# Fitting a minibinder to a DNA-repair protein domain

A leucine just ahead of a pair of tryptophans marks this site on the Actinomycetes methylated-DNA-[protein]-cysteine S-methyltransferase DNA binding domain-containing protein. Against it lie helices 3 and 4 of a 92-residue minibinder.

Target: MADALPPLVEAVLDVVEAIPPGRVMSYGQIGELVGVGPRRVGNVMSTYGALMPWWRVVRADGRLATGHEQRALQHLQSERTALVSGGFRVDMALARHIPA

Starting binder: DRLRERDRRRARRAIEAIARELERRSSAAARAYSESIRRIARRGPGISRSDVVEAEDALLELARRHPDDDRLYELGRPFRALRELLRDIRRR

Backbone model:
Amino acid sequence: MADALPPLVEAVLDVVEAIPPGRVMSYGQIGELVGVGPRRVGNVMSTYGALMPWWRVVRADGRLATGHEQRALQHLQSERTALVSGGFRVDMALARHIPA
Amino acid sequence: DRLRERDRRRARRAIEAIARELERRSSAAARAYSESIRRIARRGPGISRSDVVEAEDALLELARRHPDDDRLYELGRPFRALRELLRDIRRR
Repeated sequence: MADALPPLVEAVLDVVEAIPPGRVMSYGQIGELVGVGPRRVGNVMSTYGALMPWWRVVRADGRLATGHEQRALQHLQSERTALVSGGFRVDMALARHIPA
Repeated sequence: DRLRERDRRRARRAIEAIARELERRSSAAARAYSESIRRIARRGPGISRSDVVEAEDALLELARRHPDDDRLYELGRPFRALRELLRDIRRR
């Protein structure tokens, strides 16, 4: 039966959709929740991420999605996400989301 | 692949929301997808599980073909509604 997305994909999308504005999660954080490595999460985001608040998923050091930094920055600024001054980097100490 | 009445209403709502969002866009591609989506919605009481899958697949294809469309995230809520509906149906 191919009438739903694979369970891994659904799990990743559910986590991403639940990230509130002004907060972010890293690929590794998401992977820990769903039981896979960050590369697998990145593959899901590259395939399905456009329909999600994709700018809220960042690298562990707060760097924005490669190739989309300016667009991600615009969204993050509009949501007042804490940023490290002078760069395309989220302040992970302040903005990291910890799901319940 | 018949749906319960409640599930048909959920499907119709989500599919119509997708169509409305696509119609607000000026691109010919978005309008073509909106027309395809509305065809599914017009099935009304005849909306099937296969129709919901078709609507979800259309969204995924739109996203795949238009990676630079910065507004696709606006379809996230109706996309989630379709995903939740298909998960609920599978569990039964």

Every structure and binding outcome here is a computer prediction, not a measurement. Each round makes one substitution in the binder and compares it with the reference, the best design so far.

## Around the target's L51 and N-terminus

What happens when F79M puts a flexible chain in helix 4?

The binder is predicted to bind worse. F79 rests against the target's L13, L51 and M52, whereas methionine keeps only L51, and the binder's R80 loses its salt bridge to target E17. A flat ring probably spans this hydrophobic patch more fully.

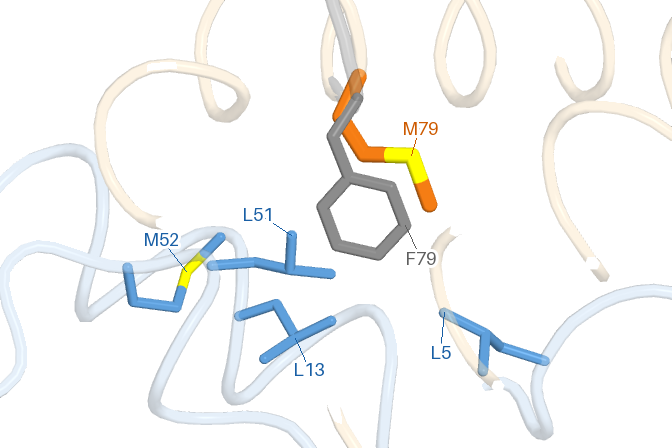
F79M beside target L13, L51 and M52, with the old side chain gray, the new one orange and target residues blue. These views use one predicted model apiece and draw its polar contacts as dashes; the description keeps to bonds found in a majority of the models.

How does L60V, in helix 3, fare?

Its predicted effect is positive, and it enters the reference. Valine meets target Y48 just as leucine does, and the binder's E56 now reaches target L5. The shorter side chain may let the helix settle more snugly.

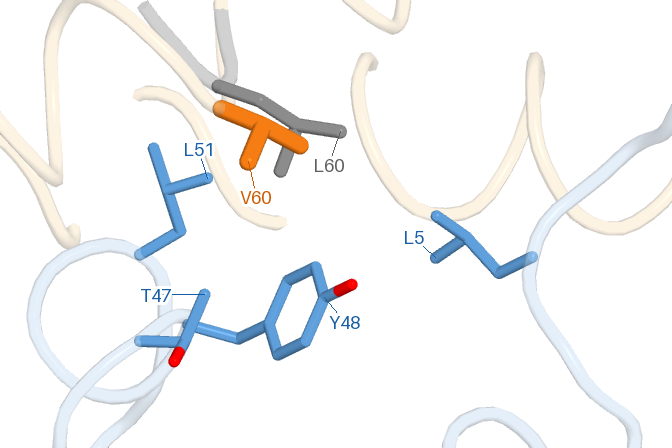
L60V with target L5, Y48 and L51.

Does L72R suit helix 4?

Predicted binding worsens. Both side chains touch target A50, so contacts alone do not explain the difference, though a charged group may be a poor neighbor for alanine's methyl.

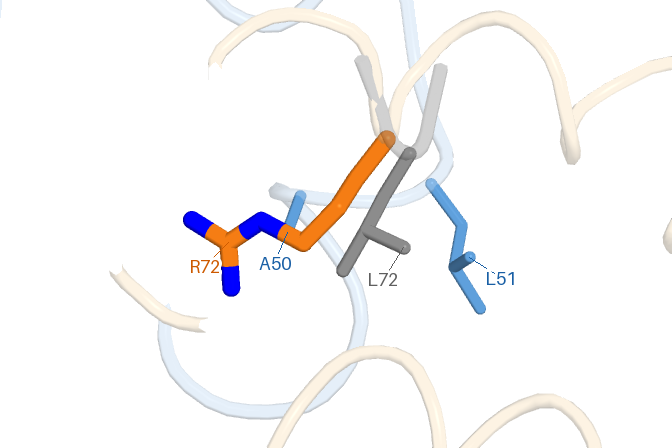
L72R near target A50 and L51.

What does the branched side chain of F79I do?

This design is predicted to bind far worse. Like methionine, isoleucine holds target L51 but loses L13 and M52, and the binder's L75 also slips off L51. Hydrophobicity seems insufficient without phenylalanine's reach and shape.

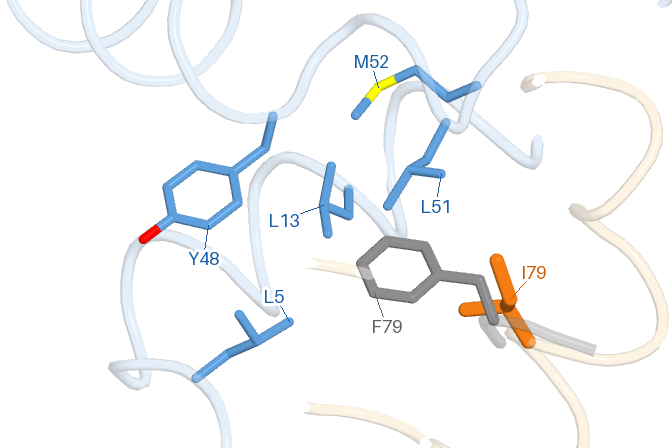
F79I among target L13, L51 and M52.

What about L86V, farther along helix 4?

The predicted effect is negative. Valine still touches target A4, but the binder's E56 loses target L5. Leucine's extra length may help seat the target's N-terminal loop.

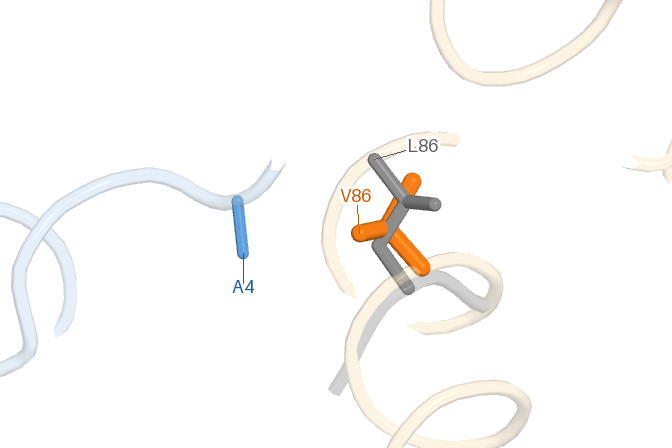
L86V next to target A4.

## The polar flanks

How does Y73Q change helix 4?

Predicted binding stays about level, so Y73 remains. Tyrosine lies against target W55 and H75, while its backbone hydrogen-bonds to that of A50. Glutamine keeps W55 and bonds to the backbone of A50 and M52, which may offset the missing ring.

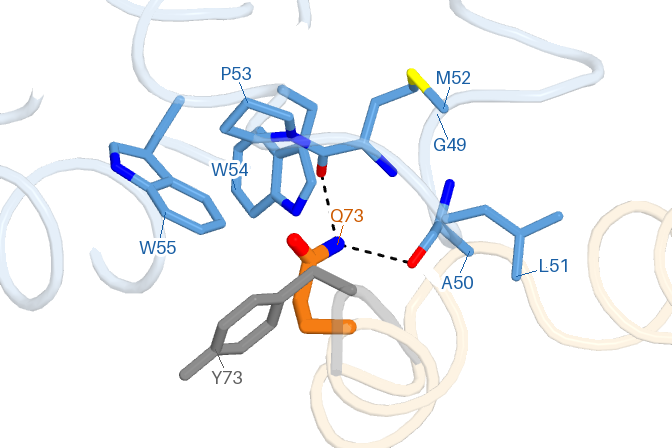
Y73Q with target A50, M52 and W55.

What follows when D68G removes a side chain from the loop between helices 3 and 4?

The prediction hardly moves, and D68 stays. Aspartate forms a salt bridge with target R71, while glycine makes no lasting contact. That peripheral charge pair appears to contribute little.

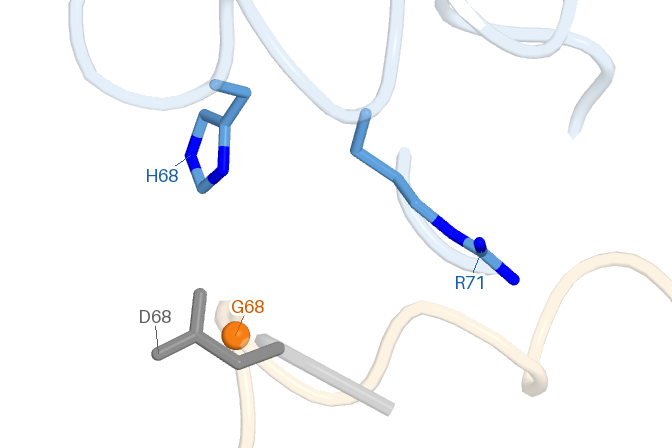
D68G near target H68 and R71.

How does R87Y play out near the end of helix 4?

The model expects worse binding. Arginine lies along target E10 and forms salt bridges with E10 and D14, whereas tyrosine has no stable contact. A bulky ring seems poorly suited to engaging this acidic surface.

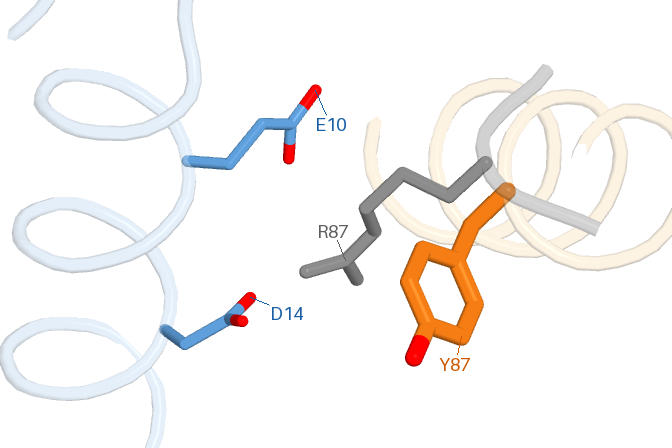
R87Y opposite target E10 and D14.

## Facing the target's T47 to M52

What does A63Y do in helix 3?

Its predicted effect is strongly negative. Alanine sits against target L51, but tyrosine meets A50 instead. There is probably too little room here for a large ring.

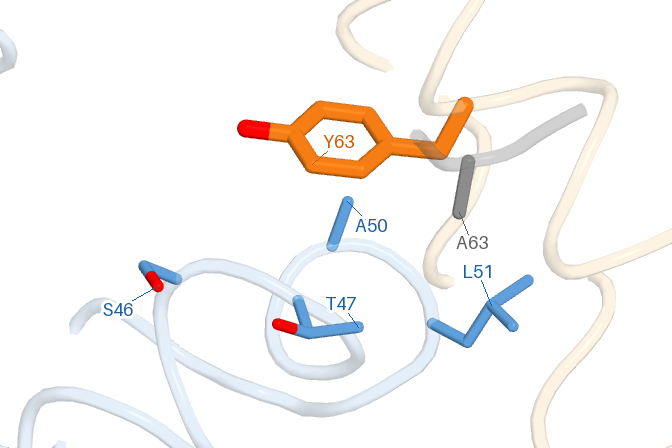
A63Y beside target T47, A50 and L51.

And F79W, with its double ring?

It is predicted to bind worse. Tryptophan keeps target L13, L51 and M52 and adds Y48, although the binder's E56 loses target L5. The added contacts do not explain the result, but all three replacements suggest a space closely matched to phenylalanine.

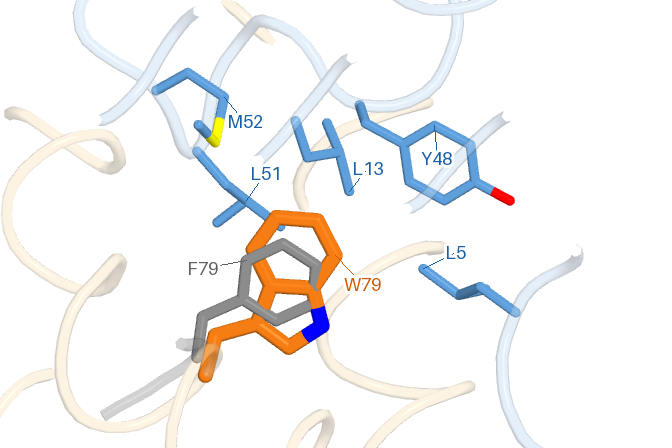
F79W amid target L13, Y48, L51 and M52.

Where does R64Y, in helix 3, lead?

Predicted binding is essentially unchanged, and the substitution is dropped. Arginine only grazes target T47, while tyrosine rests against it. New hydrogen bonds from binder D68 to target H68 and from binder R90 to the backbone of target A4 bring no clear benefit.

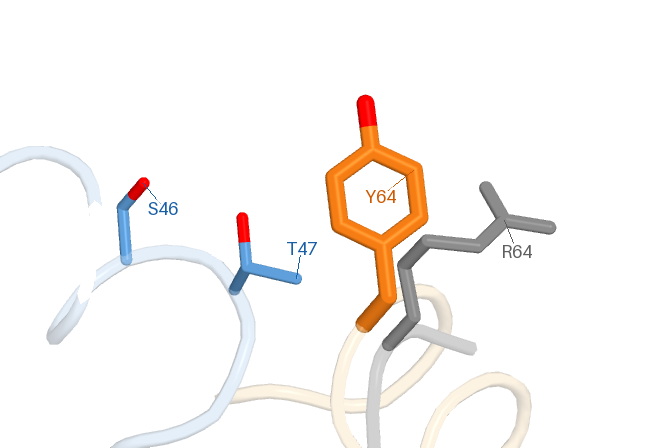
R64Y with target S46 and T47.

What about the smaller R64S?

The predicted effect is neutral, so R64 stays. Serine brushes target T47 as lightly as arginine does. Neither size nor charge seems to matter much here.

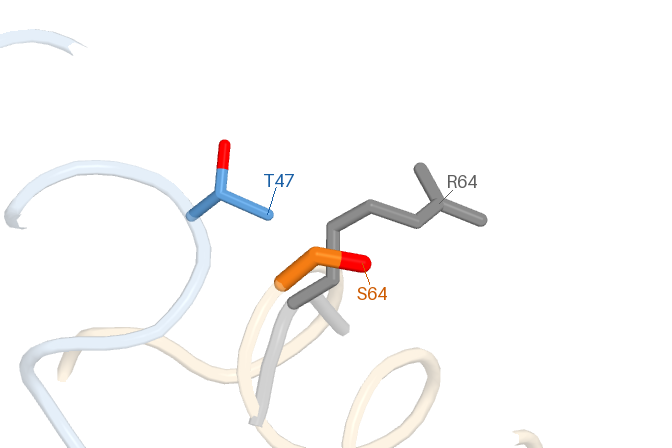
R64S near target T47.

What happens when G76R adds a long side chain to helix 4?

The binder is predicted to bind better, and R76 joins the reference. Like glycine, arginine only skims target E17 and L51. Elsewhere, binder Y73 trades target H75 for M52 and P53, binder D68 bonds to target H68, and binder L75 loses target L51. Replacing flexible glycine may steady the helix and adjust its seating.

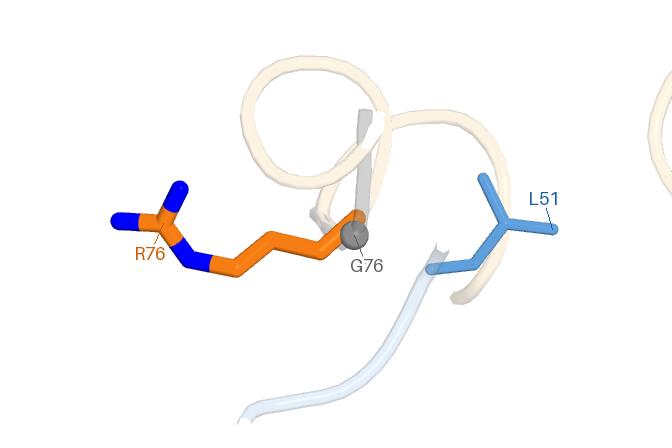
G76R beside target L51.

## The edges and the supporting helix

Does the charge reversal D57R matter in helix 3?

It makes little predicted difference and is not kept. Aspartate brushes target M1, and arginine brushes A2 and D3. Such fleeting contact with the chain's tip probably offers little to either charge.

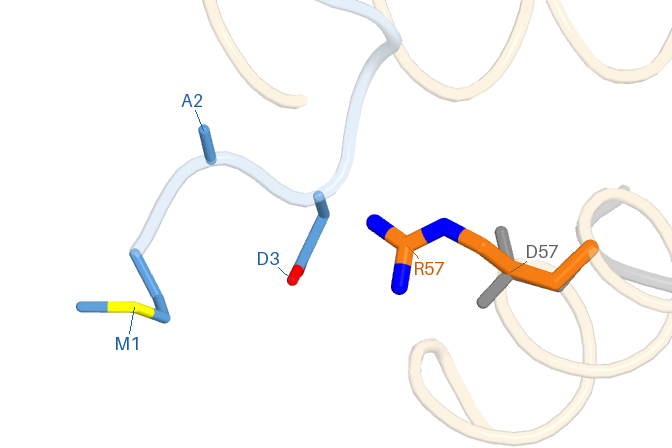
D57R near target M1, A2 and D3.

What comes of R25I, in helix 1?

The predicted effect is positive, and this design becomes the reference. Neither residue has a lasting contact with the target, but the binder's L75 regains target L51. The benefit is presumably indirect, perhaps through the binder's own packing.

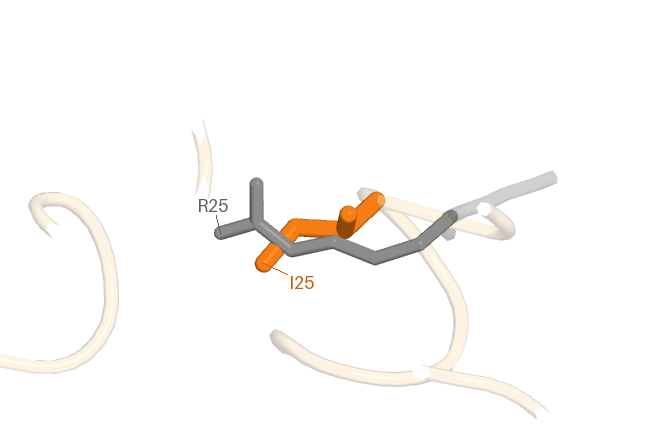
R25I, with no target residue close enough to be drawn.

How does the longer acid of D70E fare in helix 4?

Predicted binding is much the same, so D70 remains. Both acids form a salt bridge with target R71 and a hydrogen bond with H75. Glutamate also leans against both residues, but the shorter acid apparently reaches far enough.

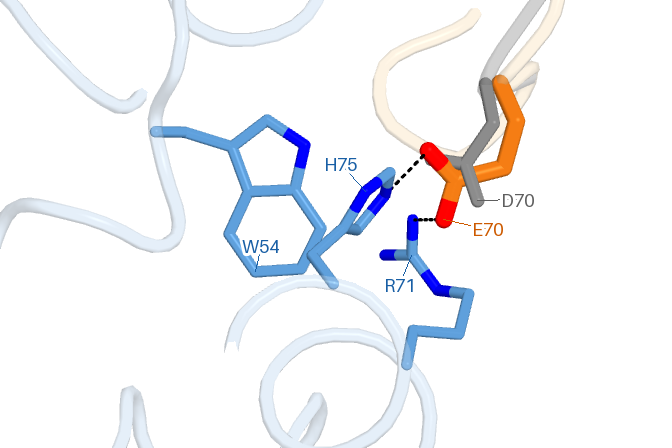
D70E with target W54, R71 and H75.

What does R87N do to the same helix?

The prediction holds steady, and R87 stays. Asparagine gives up the salt bridges to target E10 and D14, yet still rests on E10 and hydrogen-bonds to it, while binder R90 gains target P7. Taken with R87Y, this suggests that keeping a polar contact with E10 matters more than carrying a charge.

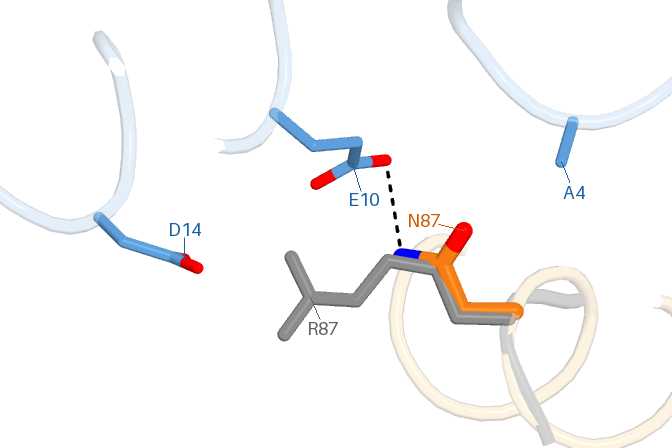
R87N facing target E10 and D14.

What happens when R80A shortens another arginine in helix 4?

There is no clear predicted effect, and the reference is unchanged. Arginine lies against target E17, which alanine scarcely reaches, so this contact seems dispensable.

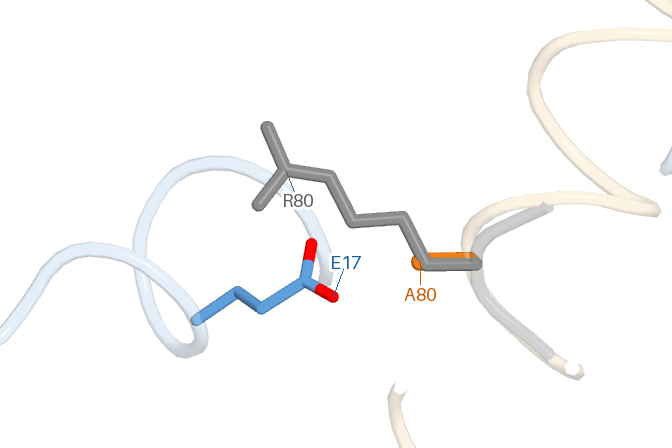
R80A near target E17.

## The interface as a whole

The best design carries L60V, G76R and R25I. It is predicted to bind far better than the starting binder, and its interface is modelled with confidence.

Final binder: DRLRERDRRRARRAIEAIARELERISSAAARAYSESIRRIARRGPGISRSDVVEAEDALVELARRHPDDDRLYELRRPFRALRELLRDIRRR

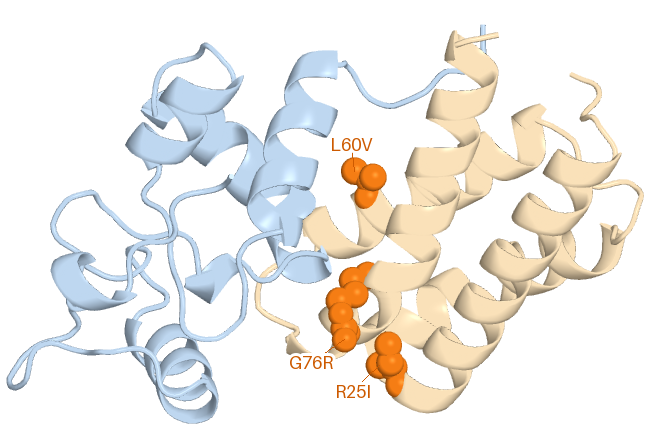
The final complex, with the target pale blue, the binder pale orange and side chains that differ from the start as orange spheres.

What does this target want from a binder?

Above all, the predictions favor a close hydrophobic fit around the target's L51. Binder position 79 does best with phenylalanine spanning target L13, L51 and M52, and position 63 with a small side chain such as alanine. Valine is preferred at binder position 60, against target Y48, and leucine at 72 and 86, against target A50 and A4. Arginine at 76 and isoleucine at 25 are also favored, probably for how they support the binder's structure.

On the acidic flank, binder R83 pairs with target E10, D14 and E17, though it is never varied, and position 87 appears to need a polar side chain that reaches E10. Binder positions 57, 64, 68, 70, 73 and 80 tolerate the substitutions tried. The predictions argue against replacing F79, putting tyrosine at 63 or 87, placing arginine at 72, or shortening L86.